Engineer: The target is Mth938-like domain-containing protein: MAVPKIDSYHFGMIVIDGRPYLRDVIIYPDRVEGKWWREEGHSVAPADVWEVLQSPPEVLVIGQGSAGRMEVPDETRQRLRQAGIEVIAEPTARACETYHRLCEKRRVVAALHLTC

The starting nanobody, numbered sequentially along its chain, is: QVQLQESGGGLVQPGGSLRLSCAASGRTSGSIIMGWFRQAPGKGREFVASIHVIYDVTDYTDSVKGRFTISRDNAKNTMYLQMNNLKPEDTATYYCARFGSSGYSYSREGYSHWGQGTQVTVSS

Predicted starting complex, target first:
Amino acid sequence: MAVPKIDSYHFGMIVIDGRPYLRDVIIYPDRVEGKWWREEGHSVAPADVWEVLQSPPEVLVIGQGSAGRMEVPDETRQRLRQAGIEVIAEPTARACETYHRLCEKRRVVAALHLTC
Amino acid sequence: QVQLQESGGGLVQPGGSLRLSCAASGRTSGSIIMGWFRQAPGKGREFVASIHVIYDVTDYTDSVKGRFTISRDNAKNTMYLQMNNLKPEDTATYYCARFGSSGYSYSREGYSHWGQGTQVTVSS
Repeated sequence: MAVPKIDSYHFGMIVIDGRPYLRDVIIYPDRVEGKWWREEGHSVAPADVWEVLQSPPEVLVIGQGSAGRMEVPDETRQRLRQAGIEVIAEPTARACETYHRLCEKRRVVAALHLTC
Repeated sequence: QVQLQESGGGLVQPGGSLRLSCAASGRTSGSIIMGWFRQAPGKGREFVASIHVIYDVTDYTDSVKGRFTISRDNAKNTMYLQMNNLKPEDTATYYCARFGSSGYSYSREGYSHWGQGTQVTVSS
């Protein structure tokens, strides 16, 4: 089964495999989680990526929002690194580009914040 | 500034339908996301539906999916909420709202401008 394909990203929405999403997403190699919610909306805690920590990819690409304002705290980065995960955190448009470069070559998960 | 005015609320029997309208007035910087929220007595304002006004992509809270439809008419600068198969638990004051820039499009904290509300009562 082919990995999910990001068709387009715009402020507040993303289209993946022809399906539009208005909520934040996590793209796994075999599925899309279309309701990625964080208690602190502009910060990623370890609990917000718990499933990623339980089944570690080679790379976690984090889309930090259209302006790159979503923080990835040092605690979260350290927990991911300890699990052997390379973390790439970028504004979401760039994160989508990075996902496209890597997703067919490595096992990649993308966690994407769609607004600011 | 942006002013939002809801209309179309009323009293309706269970199983009935209502169509709410939200008229936006004034020249505004284009909000890209608009939404409907509702507030039942003694409860907080909760998300109902949102629409991306450029691409007409929609989102719904689970309890209304399949029964409610959000839409808009660009020519009239008006957003609608078609509510079918209404149930007593749909009783609330309904608000239209315009998303700001930060937060979630399904969370009231992300919305910066609100209408005055229109009452919907579903009772036999």

Analyst: Every structure and outcome here is a computed prediction, with nothing measured in a lab.

Engineer: The first candidate carries I32Y and H52I. The binder's I32, in CDR1, rests against target F11. Its H52, in CDR2, hydrogen-bonds to the F11 backbone and touches target M13 and L22. Is the pair bad news for predicted binding?

Analyst: Yes, predicted binding suffers badly, and the starting design remains the current lead. No reliable binding pose emerges. Losing the histidine's hydrogen bond or crowding F11 with tyrosine could each be responsible.

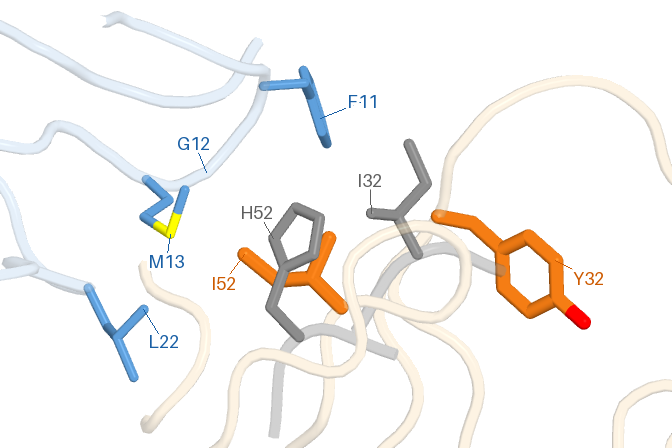
H52I and I32Y are shown near target F11, G12, M13 and L22, with old side chains gray, new ones orange and target residues blue. Only one of the repeated predictions is pictured each time, with dashes for its possible hydrogen bonds; the text counts only contacts that most of the models share.

Engineer: In CDR3, S105 hydrogen-bonds to the backbone of target L22. Is the target expected to be bound less tightly after S105P?

Analyst: Yes, less tightly in the prediction, so the current lead stays. Proline touches target T115, and binder S101 gains contact with target C116. However, binder H52 loses target M13 and L22, and binder D59 packs less against target R23. In this setting, those losses and the missing serine hydrogen bond probably outweigh the gains.

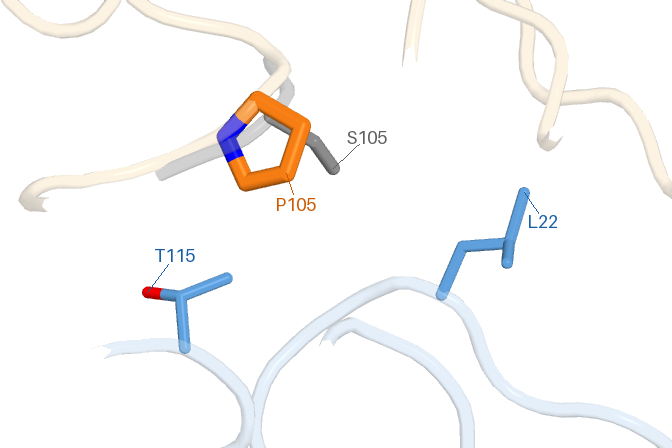
S105P is shown with target L22 and T115.

Engineer: How would you describe the impact of I32V with H52K, back at the binder positions beside target F11?

Analyst: Strongly negative, most likely, and neither is kept. The model cannot place the binder with confidence. Lysine may be a poor substitute for a compact ring that both hydrogen-bonds and packs, though the valine could share the blame.

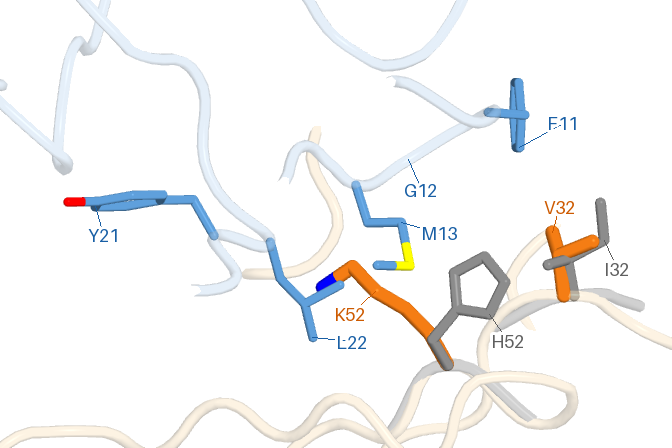
H52K and I32V are overlaid on the earlier pose, near target F11, G12, M13, Y21 and L22.

Engineer: Next come I32P and S101G. I32 touches target F11, while S101 in CDR3 bonds backbone to backbone with target C116. What do they do to the modelled strength of the complex?

Analyst: They strengthen it in the prediction, making this the current lead. Proline still meets F11 and glycine keeps the C116 bond, while binder Y60 loses its backbone hydrogen bond to target R23. These contacts don't explain the gain, and neither mutation can be credited alone.

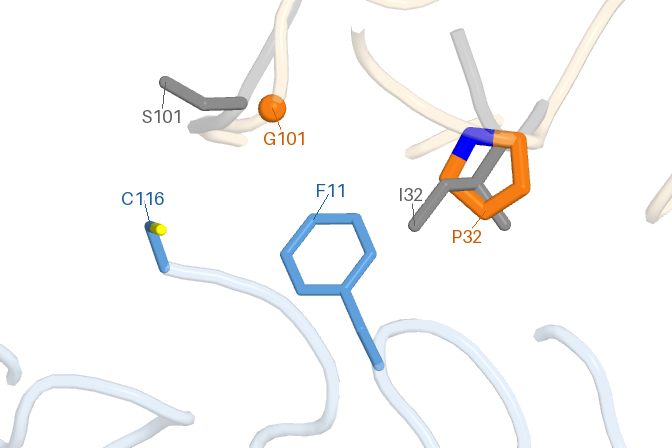
S101G and I32P are shown with target F11 and C116.

Engineer: Now take S31Y, T58P, S105V and Y106K. S31 in CDR1 touches target F11, and T58 in CDR2 grazes target L22. In CDR3, S105 bonds to the L22 backbone and Y106 lies against target R23 and W37. Is this set bad news for predicted binding?

Analyst: Yes, predicted binding falls sharply, and the set is dropped. There is no dependable pose to inspect. A bulky tyrosine near F11 or a proline distorting CDR2 might contribute, but the effects can't be separated.

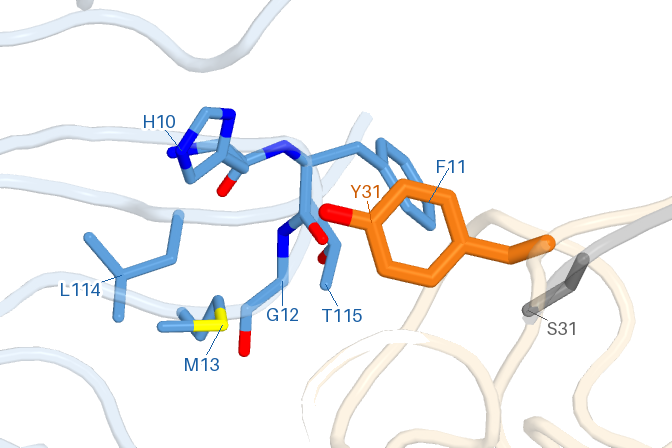
S31Y is overlaid on the earlier pose, among target H10, F11, G12, M13, L114 and T115.

Engineer: Binder G101 bonds to the backbone of target C116, and binder S105 to that of target L22. Should we expect a looser hold after G101F and S105M?

Analyst: Yes, a much looser one is predicted, so the current lead stands. Phenylalanine keeps the C116 bond and reaches target F11. Methionine trades the serine's hydrogen bond for contact with target G12 and L22, while binder I33 loses G12. The larger side chains may disturb the existing fit.

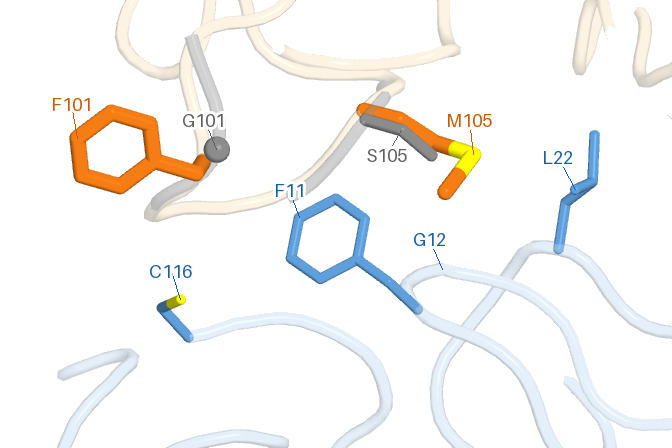
G101F and S105M are shown with target F11, G12, L22 and C116.

Engineer: G103 in CDR3 hydrogen-bonds through its backbone to target T115. How would you describe the impact of G103L?

Analyst: Positive, the prediction says, and this becomes the current lead. Leucine keeps that bond and settles against target G41 and H42. It probably covers surface that glycine, with no side chain, leaves exposed.

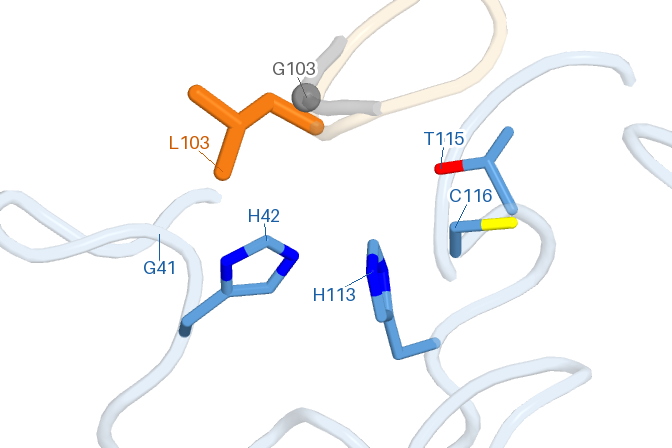
G103L is shown with target G41, H42, H113, T115 and C116.

Engineer: D59 in CDR2 sits against target L22 and R23, forming a salt bridge with the arginine. What does D59N do to the computed strength of the complex?

Analyst: It weakens the modelled complex greatly and is discarded. No trustworthy pose remains. Asparagine is about the size of aspartate but neutral, which suggests that the negative charge facing R23 matters.

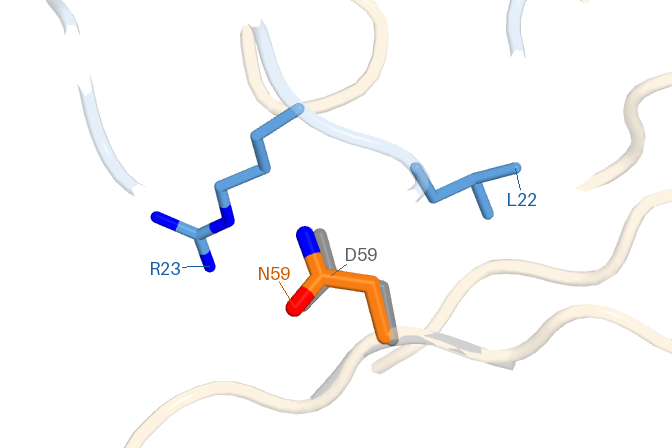
D59N is overlaid on the earlier pose, beside target L22 and R23.

Engineer: Binder S31 touches target F11. Is S31T bad news for predicted binding?

Analyst: No, it's neutral news: predicted binding is about the same, and the current lead keeps serine. Threonine also touches F11, so its extra methyl group seems to add little.

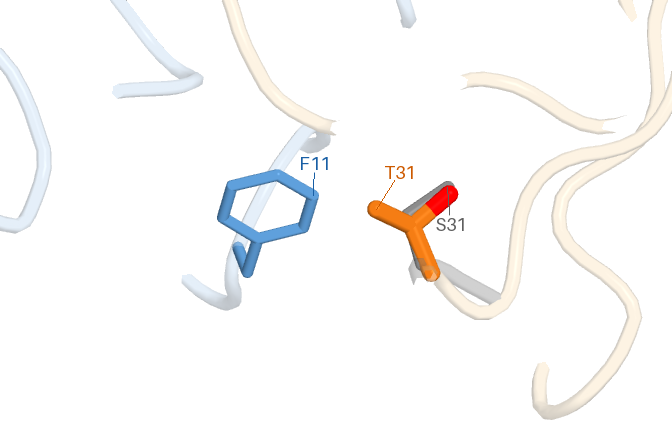
S31T is shown with target F11.

Engineer: This candidate has S102D, S105P, Y106T and G110S, all in CDR3. S102 hydrogen-bonds to target R69, and S105 to the backbone of target L22. Y106 leans on target R23 and W37, and G110 has no consistent contact. Is the target expected to be bound less tightly?

Analyst: No, more tightly in the prediction, and all four enter the current lead. Aspartate forms a salt bridge with R69 and touches target H42. Proline meets target T115, threonine keeps R23 but not W37, and S110 still has no stable partner. The new charge pair is a plausible contributor, though it isn't isolated. S105P hurts on its own in the starting design, so its cost may be offset or altered here.

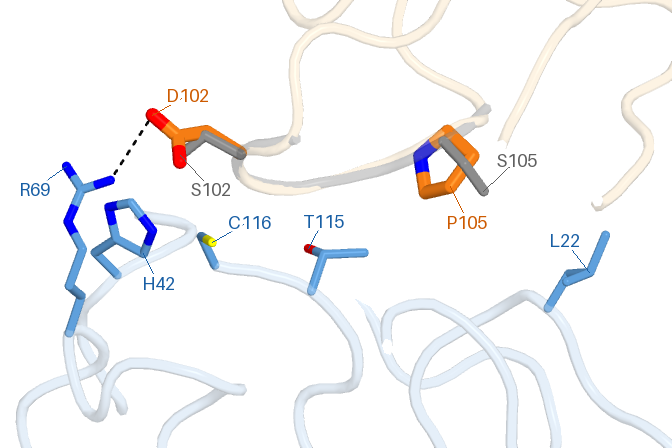
S102D and S105P are shown with target L22, H42, R69, T115 and C116.

Engineer: Y55 in CDR2 hydrogen-bonds to target H10 and lies against both it and target M13. How would you describe the impact of Y55P?

Analyst: Very negative, most likely, so tyrosine stays. Proline retains only M13, while binder I33 loses target G12 and binder H52 loses M13. It probably lacks the reach for H10 and may also bend the loop.

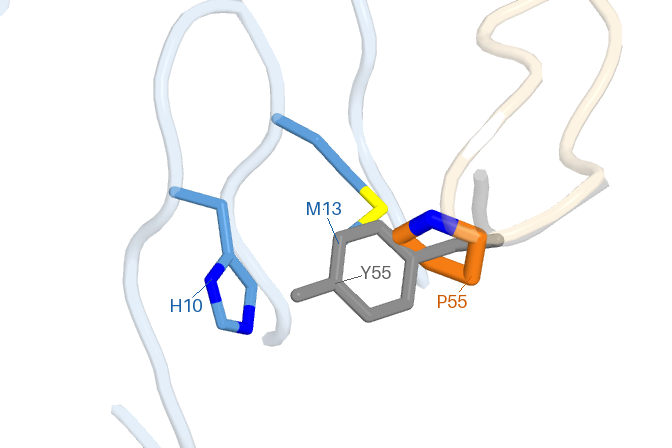
Y55P is shown with target H10 and M13.

Engineer: Binder D59 still touches target L22 and pairs with target R23. What does D59V do to the modelled strength of the complex?

Analyst: The predicted complex is far weaker, so aspartate stays. Valine touches L22 but loses R23. Binder I33 shifts from target G12 to L22, and hydrogen bonds vanish between binder Y55 and target H10 and between binder Y60 and R23. As with asparagine, the missing charge is the likely cause.

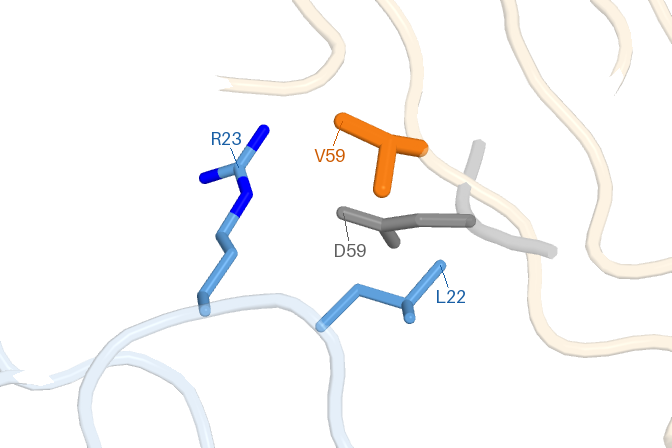
D59V is shown with target L22 and R23.

Engineer: Consider F99L, G101D, L103N and Y104M in CDR3. F99 touches target F11 and T115, and G101 bonds to target C116. L103 covers target G41 and H42, with backbone bonds to T115 and C116. Y104 nestles against target W37, R38 and G41 and hydrogen-bonds to the R38 backbone. Is this bad news for predicted binding?

Analyst: Yes, predicted binding suffers heavily, and none is kept. Binder D101 gains a salt bridge to target R69 and touches C116 but loses its backbone bond. L99 only brushes T115, N103 keeps just G41 and the T115 bond, and M104 keeps only W37. The new salt bridge apparently cannot repay so much lost contact.

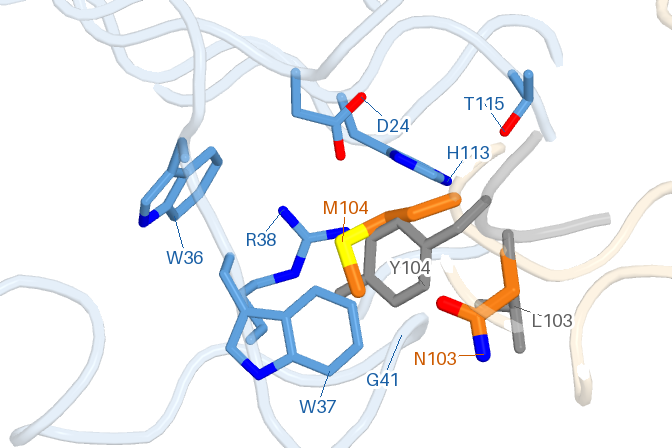
L103N and Y104M are shown with target D24, W36, W37, R38, G41, H113 and T115.

Engineer: Y104S alone replaces that ring against target W37, R38 and G41. Should we expect a looser hold?

Analyst: Yes, a looser one is predicted, and the current lead stands. Serine makes no lasting contact with the target. It has a hydroxyl too, but is probably too short to reach the R38 backbone or fill the ring's space.

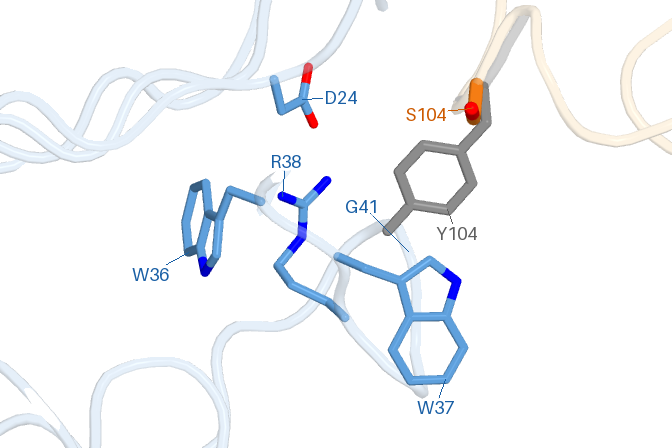
Y104S is shown with target D24, W36, W37, R38 and G41.

Engineer: How would you describe the impact of D59L with Y104F? The binder's aspartate pairs with target R23, and its tyrosine bonds to the backbone of target R38.

Analyst: Severely negative, most likely, and both are dropped. The model finds no convincing pose. Losing the charge fits the other results at position 59, so the cost of removing the tyrosine's hydroxyl remains unknown.

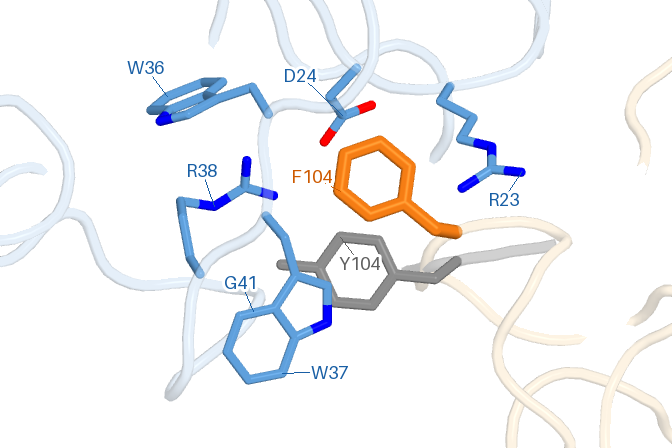
Y104F is overlaid on the earlier pose, near target R23, D24, W36, W37, R38 and G41.

Engineer: Now take Y55M, D59V, D102L and Y104N. Binder Y55 contacts target H10 and M13, the aspartates pair with target R23 and R69 respectively, and Y104 meets target W37, R38 and G41. What happens to the computed strength of the complex?

Analyst: It drops steeply in the prediction, leaving the current lead unchanged. The binder has no reliable placement. D59V is very damaging by itself, and removing another salt bridge and both aromatic rings may compound that.

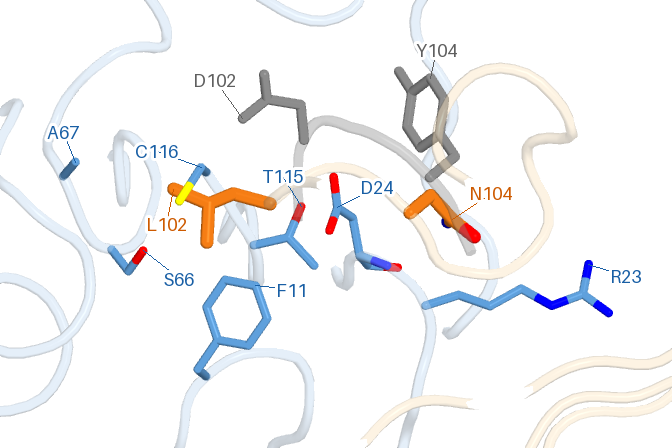
D102L and Y104N are overlaid on the earlier pose, with target F11, R23, D24, S66, A67, T115 and C116.

Engineer: Which candidate comes out best overall?

Analyst: The one carrying I32P, S101G, S102D, G103L, S105P, Y106T and G110S. It has a confidently modelled interface and is predicted to bind far better than the start: QVQLQESGGGLVQPGGSLRLSCAASGRTSGSPIMGWFRQAPGKGREFVASIHVIYDVTDYTDSVKGRFTISRDNAKNTMYLQMNNLKPEDTATYYCARFGGDLYPTSRESYSHWGQGTQVTVSS

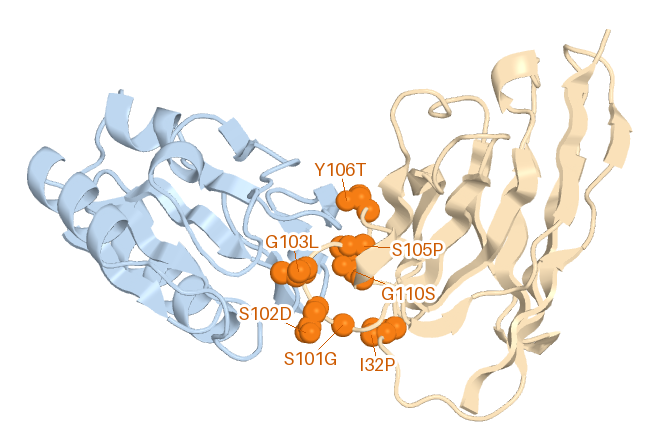
The whole final complex is shown with the target pale blue, the binder pale orange and side chains that differ from the start as orange spheres.

Engineer: So what does this target want from a binder?

Analyst: The predictions favor acidic side chains opposite its arginines: clearly binder D59 at target R23, and more tentatively binder D102 at target R69. They favor tyrosines that both pack and hydrogen-bond, with Y55 at target H10 and M13, and Y104 at target W37, R38 and G41. They also favor leucine at binder position 103, covering target G41 and H42 while the CDR3 backbone bonds to target T115 and C116.

Around target F11, the preferred set is binder P32, H52 and F99, with a small residue at 101, though that evidence comes only from combined mutations. The predictions argue against neutralizing D59, putting proline at 55 or shrinking Y104, and less certainly against replacing H52 or adding bulk at 101 and 105 together.